# Side-chain chemistry at an antibody interface with a bacterial DUF503 protein

A surface that mixes charged and nonpolar side chains poses a double problem: a binder must cover the hydrocarbon without stripping water from charges it cannot compensate. The site examined here, on a bacterial DUF503 domain-containing protein, was such a surface, with arginine and glutamate lying among aliphatic residues on a helical face. The binder was an antibody Fv. All structures and binding outcomes described below were produced by a model, and none was measured.

Target sequence: MAARVGLMTVELYIGGCRSLKEKRQVLHSLMTRLRNEFNLAIAEVDHHDKHQRACLAIACVGNRTEHVNRMLDIVLERLAVETRISLIESQIELL

Starting design: VH: EVTLKESGPALVKPTQTLTLTCTFSGFSLSTNGIGVGWIRQPPGKALEWLANIDYNDKKYYNPSLKNRLTISKDTSKNQVVLTMTNMDPVDTATYYCARLALSIISVWGQGTMVTVSS VL: DIQMTQSPSSLSASVGDRVTITCLASEDIYGLLAWYQQKPGKAPKLLIYAASKLESGVPSRFSGSGSGTDYTLTISSLQPEDFATYYCQQKSLGLFTFGGGTKVEIK

Here is the predicted structure of the unmutated complex.
């Protein structure tokens, strides 16, 4: 089988965010930049009603497990240095 | 204030096993994304990564040295231990431990010089 | 394994000069590059992470740039305290790799 899939979930804190509208703008900007740079799928999957919390699910496909794992590790590193967000927790599952 | 300090012997004979301890303070190895690593530097030469251990107890070793290295942690003592077997004079170097934030080496210890000679 | 090639290996410059150090990765590292300064007899110190983000307390004359495989550290106006060796570094799949270092000497 040539296809491999990885799933990463991340818990985020969005500091200083005062409304769901502002949160959605921050997340939309972040998710758009990640989609433009990486071949991945992203969705907010929890904390939709919270101003300063989000859970993102991020999926990557490739033809080798090491490639998928590497790409998700890179995305995690990029999230860790984003200025408006803080990583609370992350988990990577190779399917 | 984050600090790390290396301890161990200053002189080791060829073929002996080196054990180095990194004692740190001001952070926890239980924190997401945090790890402790070991880097060495022979006199006048470049930095070389040896090994690291992360918050999930996952261990990573330099492939060229992996048969000689063992890394472990004791979270209750805020310590990380590196063991390197079959020491040779070419292993003479300053050995550093360092705090890792994912791929970033954020704080370095002062280093400890280890000389390998008969 | 990703190879890091750093150039030049050494350079000599005058106070006030603009100094540029280059780091080439053997494959794309997606901007995840750090720069360290090491003064003689001292441990290295983090200058820049994520290619261009300045660590707290680092003078603004230091800057980083680059993407893909090509990265650059710039010192806009060299000062006497900048005499040091500079290293680039990346991590992939848990494996850390340093460049060979650039020794900067002040005339």
């Amino acid at each position: 089988m040539a296809a491999r899939v990885g799933l990463m979930t991340v818990e985020l804190y969005i500091g200083g965010c005062r409304s769901l509208k502002e949160k959605r703008q921050v997340l939309h900007s972040l998710m758009t930049r990640l989609r433009n740079e990486f071949n991945l799928a992203i969705a907010e999957v929890d904390h939709h009603d919270k101003h300063q919390r989000a859970c993102l699910a991020i999926a990557c496909v490739g033809n080798r497990t090491e490639h998928v794992n590497r790409m998700l590790d890179i995305v995690l590193e990029r999230l860790a240095v984003e200025t408006r967000i803080s990583l609370i927790e992350s988990q990577i599952e190779l399917l | 204030e984050v600090t790390l300090k290396e301890s161990g012997p200053a002189l080791v004979k060829p073929t002996q096993t080196l054990t180095l301890t990194c004692t740190f303070s001001g952070f926890s190895l239980s924190t997401n994304g945090i790890g402790v690593g070991w880097i060495r530097q022979p006199p006048g030469k470049a930095l070389e990564w040896l090994a690291n251990i992360d918050y999930n107890d996952k261990k990573y070793y330099n492939p060229s040295l992996k048969n000689r290295l063992t890394i472990s942690k004791d979270t209750s003592k805020n310590q990380v231990v590196l063991t390197m077997t079959n020491m040779d004079p070419v292993d003479t170097a300053t050995y550093y431990c360092a705090r890792l934030a994912l791929s970033i080496i954020s704080v370095w210890g002062q280093g400890t010089m280890v000389t390998v000679s008969s | 394994d990703i190879q890091m090639t750093q150039s030049p290996s050494s350079l000599s410059a005058s106070v006030g000069d603009r100094v540029t150090i280059t780091c080439l990765a053997s494959e794309d590292i997606y901007g995840l590059l750090a720069w360290y300064q090491q003064k003689p007899g001292k441990a290295p110190k983090l200058l820049i992470y994520a290619a261009s983000k300045l660590e707290s307390g680092v003078p603004s004359r230091f800057s980083g740039s680059g993407s893909g495989t090509d990265y650059t550290l710039t010192i806009s106006s060299l000062q006497p305290e900048d005499f040091a060796t500079y290293y680039c570094q990346q991590k992939s799949l848990g494996l850390f790799t340093f460049g060979g270092g650039t020794k900067v000497e002040i005339k």

Numbering runs sequentially along each chain and follows no antibody scheme. Binder residues are always marked heavy or light, and unmarked residues belong to the target. A script made each variant from the best design so far, called the incumbent, against which it was then compared.

In the starting model, heavy Leu102 lay against Leu76 and Glu77, and heavy Ser103 hydrogen-bonded to Glu77. Light Glu27, light Asp28 and light Ser92 made polar contacts with Arg70, while light Tyr30 and light Leu32 met Ile74 and its neighbours. Light Tyr49, light Ala50 and light Lys53 gathered around Val81.

## 1. Heavy A101Y

The heavy A101Y variant came out ahead in the prediction and became the incumbent. Alanine at this CDR-H3 position had made no steady contact with the target, whereas tyrosine reached Ala80. The larger side chain probably helped by covering helical surface that a methyl group could not reach.

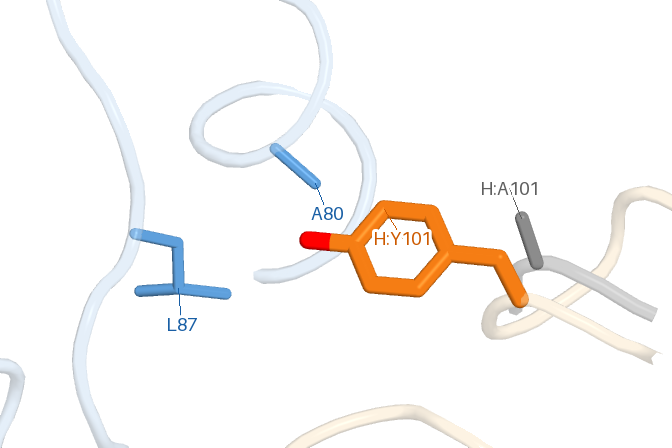
Heavy A101Y near Ala80 and Leu87, with the old side chain in gray, the new one in orange and target residues in blue. Here and below, any dashes link polar atoms that lie close in one sampled model; the text goes by what most predictions agree on, which may be fewer bonds.

## 2. Light Y30S

Light Y30S fell far behind in the prediction and was discarded. The CDR-L1 tyrosine had rested against Phe38, Met71 and Ile74 and made a backbone hydrogen bond to Arg78. Serine kept only the Ile74 contact, suggesting that a short polar side chain left this nonpolar patch poorly covered.

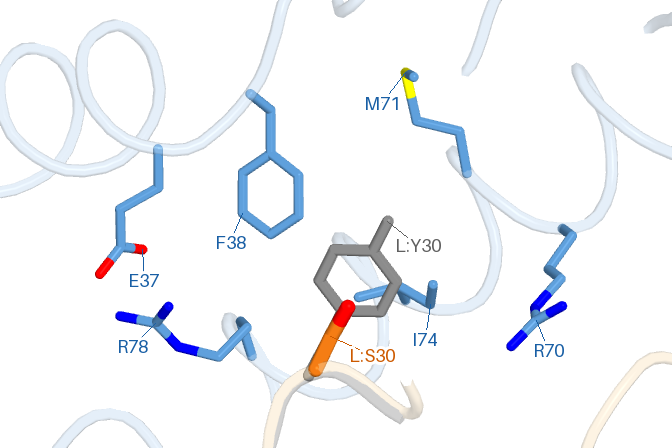
Light Y30S with Phe38, Met71, Ile74 and Arg78.

## 3. Light S92D

With light S92D, the modelled interface was about as good as before, and the incumbent stayed. In CDR-L3, serine's hydrogen bond to Arg70 gave way to an aspartate salt bridge and close packing. However, light Glu27 lost its own bridge to Arg70, and light Leu93 lost contact with Glu66, so gains and losses may have cancelled.

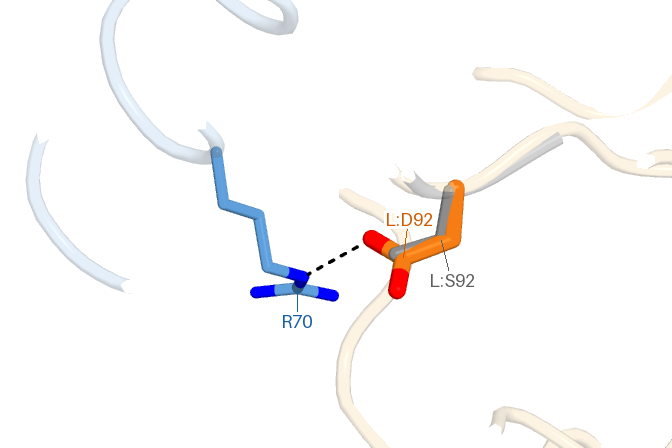
Light S92D beside Arg70.

## 4. Heavy D54Y

Heavy D54Y performed much like the incumbent in silico and was not kept. Neither residue at this CDR-H2 position steadily touched the target. Elsewhere, light Lys91 gained a salt bridge to Glu77 and heavy Asn32 lost a hydrogen bond to Ser90, shifts that no direct contact explained.

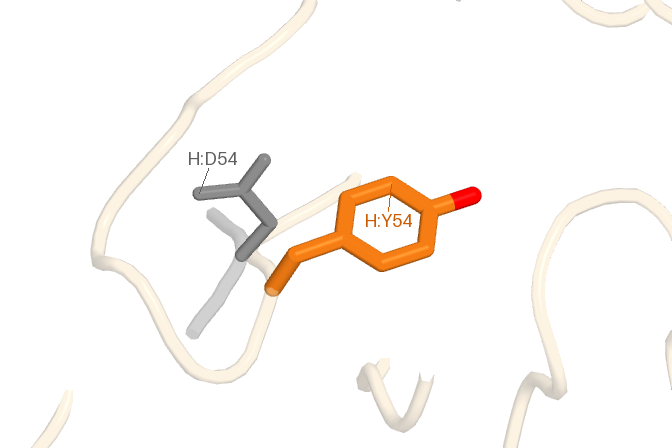
Heavy D54Y, with no target residue close enough to be drawn.

## 5. Light Y30G

The modelled interface deteriorated sharply with light Y30G, which was rejected. Glycine preserved the backbone hydrogen bond to Arg78 but gave up Phe38, Met71 and Ile74, and the bond from heavy Asn32 to Ser90 also disappeared. The backbone interaction apparently could not make up for a missing side chain.

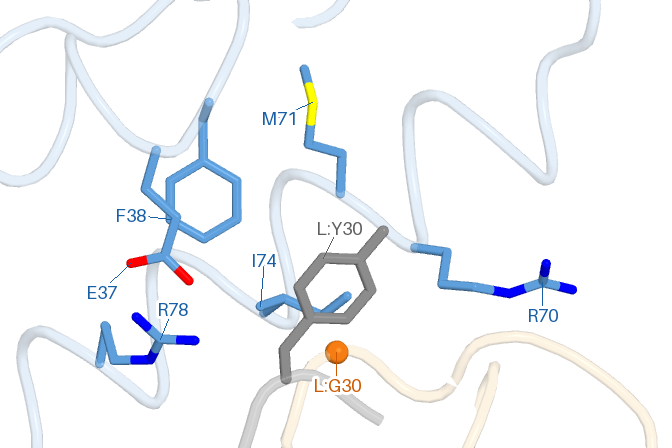
Light Y30G with Phe38, Met71, Ile74 and Arg78.

## 6. Heavy N32F

Heavy N32F outperformed the incumbent in silico and was carried forward. In CDR-H1, asparagine had touched Ile88 and Glu89 and hydrogen-bonded to Ser90. Phenylalanine gave up the hydrogen bonding but lay along the same strand residues and extended to Leu87 and the helical Leu76; light Leu32 also gained contact with Arg78. Burying the leucines plausibly outweighed the polar loss.

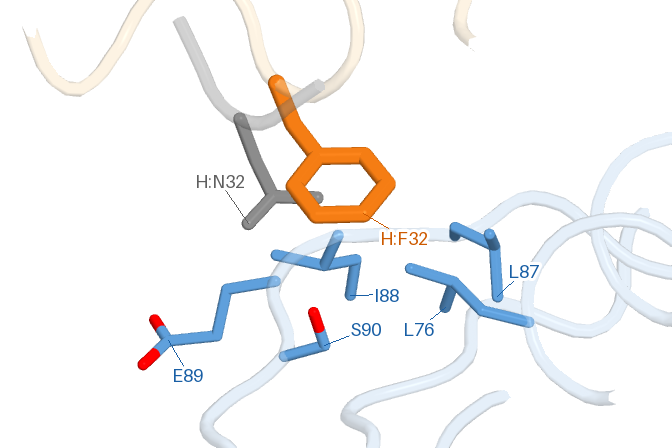
Heavy N32F with Leu76 and the strand from Leu87 to Ser90.

## 7. Light L32K

Light L32K was expected to hurt severely and was dropped. The CDR-L1 leucine had sat against Ile74, Glu77 and Arg78, but with lysine the binder could not be placed reliably, so its contacts were unknown. A likely cause was the cost of removing water from a charge beside Ile74.

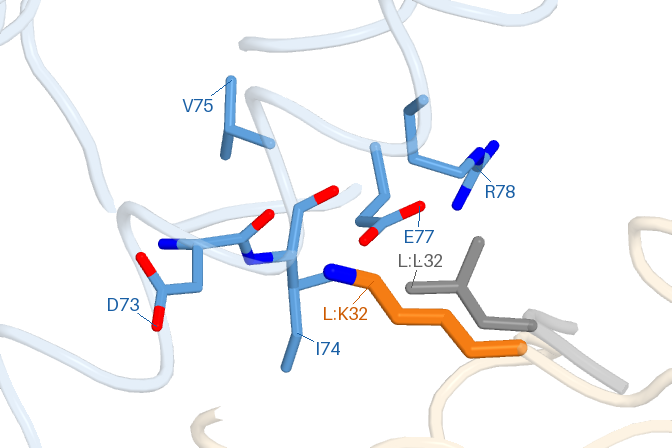
Light L32K laid onto the earlier design's pose, near Ile74, Glu77 and Arg78.

## 8. Light Y30S

Tried on the newer incumbent, light Y30S again underperformed by a wide margin in silico and was set aside. Serine touched Ile74 and made a backbone hydrogen bond to Arg78, but lost tyrosine's contacts with Phe38 and Met71. Light Leu32 also parted from Arg78. The heavy-chain improvement had not made this patch dispensable.

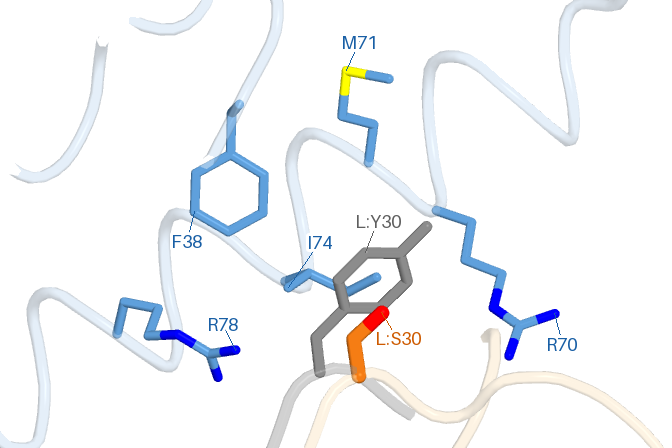
Light Y30S with Phe38, Arg70, Met71, Ile74 and Arg78.

## 9. Light Y30M

Light Y30M came out far behind in the prediction, leaving the incumbent in place. Methionine retained Ile74 but missed Phe38 and Met71, while light Leu32 lost Arg78 and light Lys53 lost Val81. Hydrophobicity alone therefore seemed insufficient, perhaps because a flexible chain lacks the broad, rigid face of a ring.

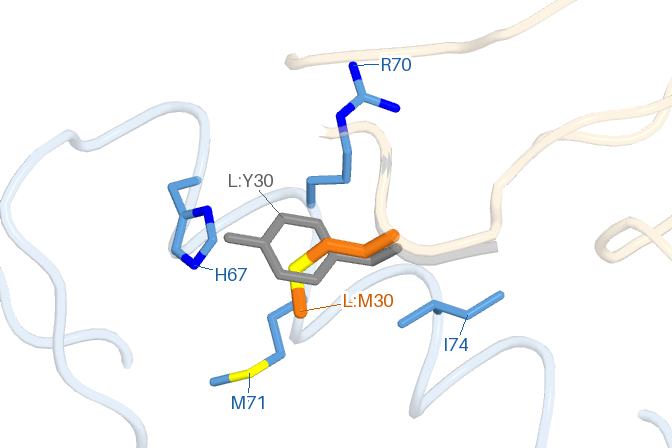
Light Y30M, with the old binder laid onto the new pose, near His67, Arg70, Met71 and Ile74.

## 10. Heavy L102Y

Heavy L102Y underperformed in silico and was not adopted. In this incumbent the CDR-H3 leucine touched only Glu77, and tyrosine added Leu76, Ala80 and Leu87. Light Lys91 gained a salt bridge to Glu77, and light Lys53 traded packing against Val81 for a hydrogen bond to its backbone. Yet heavy Phe32 lost Leu76, suggesting that the new ring intruded on space already well used.

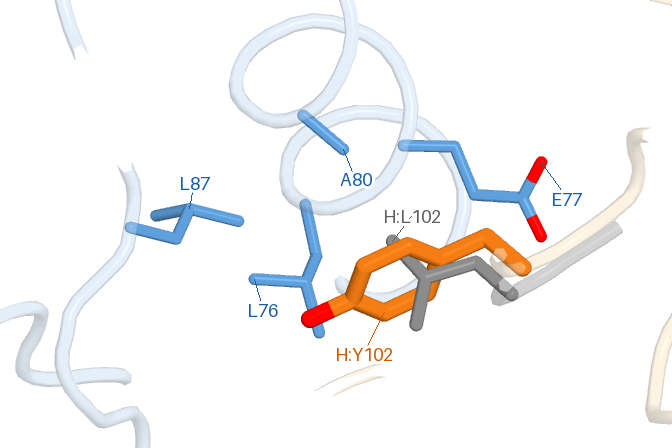
Heavy L102Y with Leu76, Glu77, Ala80 and Leu87.

## 11. Heavy F32N, heavy G33F and light S92D

With heavy F32N, heavy G33F and light S92D together, the modelled interface improved, and this variant became the incumbent. Heavy Phe33, replacing a glycine with no steady contact, took over the surface that heavy Phe32 had covered: Leu76 and Leu87 through Ser90. The restored heavy Asn32 hydrogen-bonded to the backbone of Ile88.

Light Asp92 replaced serine's hydrogen bond to Arg70 with packing and a salt bridge, light Glu27 lost its bridge to that arginine, and light Lys91 gained one to Glu77. Having both a ring and a polar partner along the strand may have helped. Light S92D alone had been neutral on an earlier incumbent, but no single edit could be credited here.

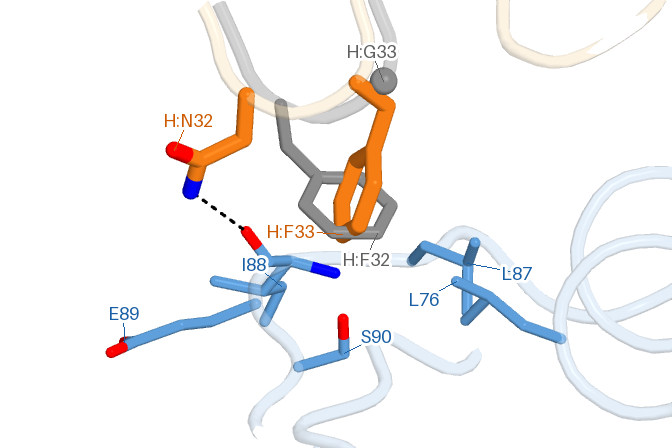
Heavy F32N and heavy G33F with Leu76, Leu87, Ile88, Glu89 and Ser90.

## 12. Light Y30F

Light Y30F came out roughly level in the prediction, so tyrosine stayed. Phenylalanine reproduced the contacts with Phe38, Met71 and Ile74 and the backbone hydrogen bond to Arg78. Set beside serine, glycine and methionine, this result implied that the aromatic ring mattered and the hydroxyl added little.

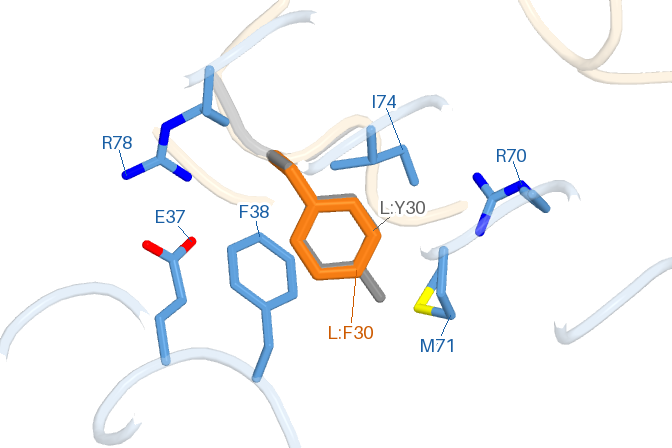
Light Y30F with Phe38, Met71, Ile74 and Arg78.

## 13. Light L32I

Light L32I was expected neither to help nor to hurt appreciably and was not retained. Isoleucine kept leucine's contacts with Ile74 and Glu77, though not with Arg78. The position seemed to tolerate different branching in a nonpolar side chain of the same size.

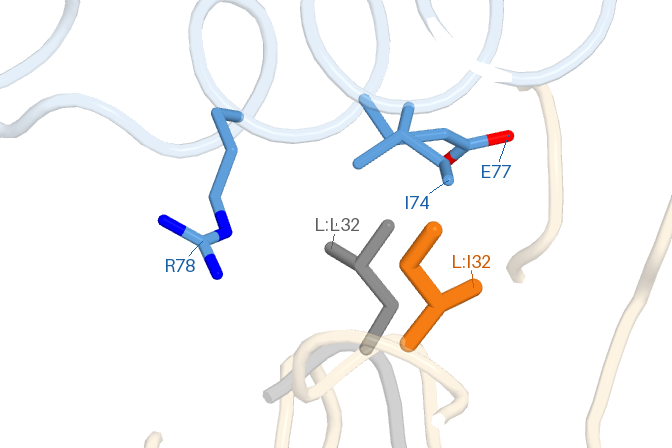
Light L32I beside Ile74, Glu77 and Arg78.

## 14. Light L32D

Light L32D greatly underperformed in silico and was rejected. Leucine had fitted against Ile74, Glu77 and Arg78, whereas the aspartate variant yielded no trustworthy arrangement of the complex. Repulsion from Glu77 was possible, but since lysine had also fared badly, the simpler inference was that burying either charge was costly.

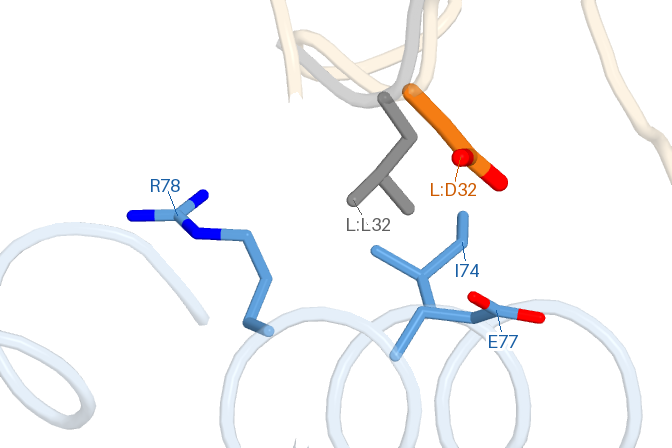
Light L32D laid onto the earlier design's pose, with Ile74, Glu77 and Arg78.

## 15. Heavy L102Y

Repeated on the current incumbent, heavy L102Y again came out behind in the prediction and was discarded. Tyrosine added Ala80 and Leu87 to leucine's contacts with Leu76 and Glu77, and heavy Tyr101 gained a hydrogen bond to the Ala80 backbone. This time heavy Phe33 lost Leu76, again consistent with competition between the heavy-chain loops.

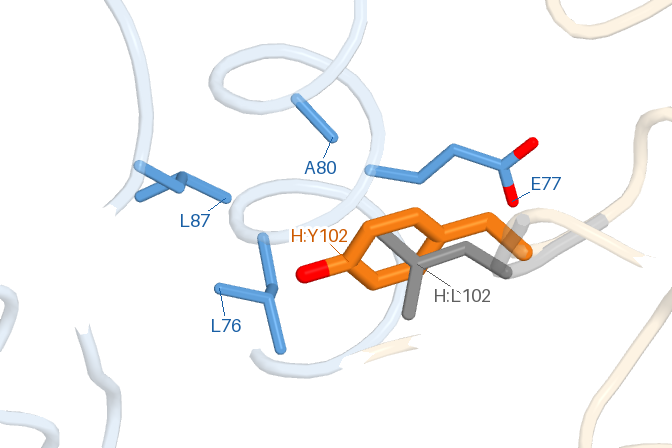
Heavy L102Y among Leu76, Glu77, Ala80 and Leu87.

## 16. Heavy F33L

The modelled interface deteriorated with heavy F33L, and phenylalanine was kept. The ring had spanned Leu76 and the strand from Leu87 to Ser90, whereas leucine reached only Leu87. A smaller aliphatic group was apparently unable to bridge helix and strand.

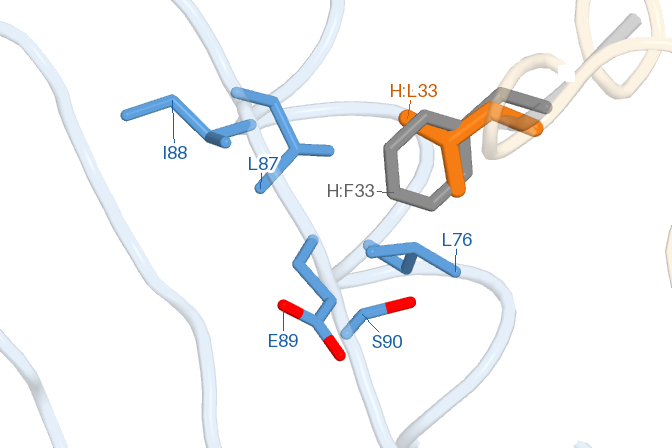
Heavy F33L with Leu76 and the strand from Leu87 to Ser90.

## 17. Heavy L102W

Heavy L102W was expected to hurt and was not carried forward. Tryptophan kept Leu76 and Glu77 and added Ala80 and Leu87, but heavy Phe33 lost Leu76 and Ser90. Light Lys53 also exchanged its packing against Val81 for a bond to that residue's backbone. As with tyrosine, the added bulk seemed to gain surface at a neighbour's expense.

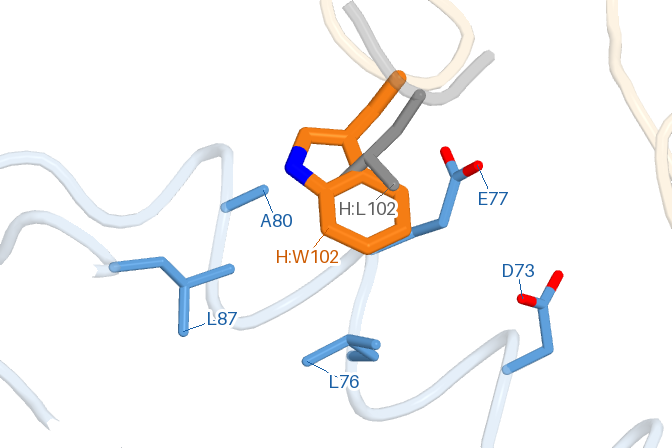
Heavy L102W with Asp73, Leu76, Glu77, Ala80 and Leu87.

## 18. Light K53R

Light K53R performed about equally in silico, and the incumbent stood. The CDR-L2 lysine had leaned against Val81, whereas arginine hydrogen-bonded to its backbone. These long cationic side chains appeared to offer different interactions of similar worth.

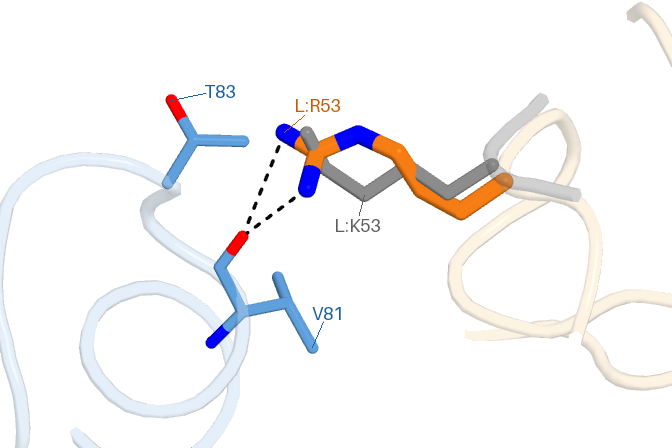
Light K53R near Val81 and Thr83.

## The final design and what the target favored

Variant 11 was the best design overall and came out far ahead of the start in the prediction. It differed from the start by heavy G33F, heavy A101Y and light S92D, heavy position 32 having returned to asparagine.

Final design: VH: EVTLKESGPALVKPTQTLTLTCTFSGFSLSTNFIGVGWIRQPPGKALEWLANIDYNDKKYYNPSLKNRLTISKDTSKNQVVLTMTNMDPVDTATYYCARLYLSIISVWGQGTMVTVSS VL: DIQMTQSPSSLSASVGDRVTITCLASEDIYGLLAWYQQKPGKAPKLLIYAASKLESGVPSRFSGSGSGTDYTLTISSLQPEDFATYYCQQKDLGLFTFGGGTKVEIK

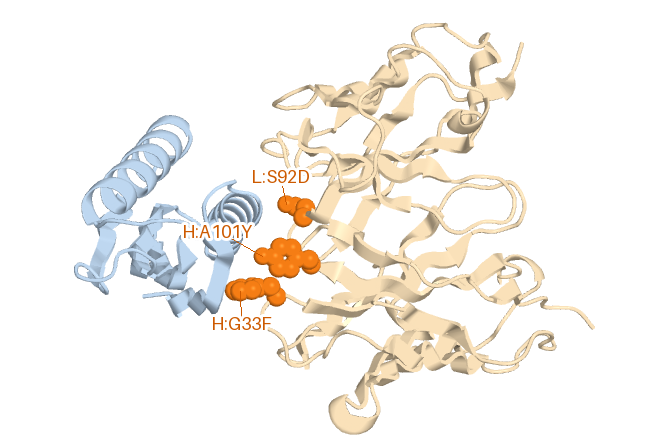
The whole final complex, with the target in pale blue, the binder in pale orange and side chains that differ from the start as orange spheres.

The predictions favored aromatic rings where the target offered nonpolar surface: tyrosine or phenylalanine at light position 30 against Phe38, Met71 and Ile74, phenylalanine at heavy position 33 across Leu76 and the adjoining strand, and tyrosine at heavy position 101 over Ala80. Beside Glu77 they preferred medium-sized aliphatic residues, namely leucine or isoleucine at light position 32 and leucine at heavy position 102.

Polar partners completed the confidently modelled interface, with heavy Ser103 and light Lys91 engaging Glu77, light Asp28 and light Asp92 engaging Arg70, and heavy Asn32 meeting the Ile88 backbone. Serine and aspartate served about equally at light position 92, as did lysine and arginine at light position 53.

The predictions most strongly disfavored a nonaromatic residue at light position 30 and a charge at light position 32. They also disfavored shrinking heavy Phe33 to leucine, and placing a large ring at heavy position 102, where added contacts came with the loss of a neighbour's hold on Leu76.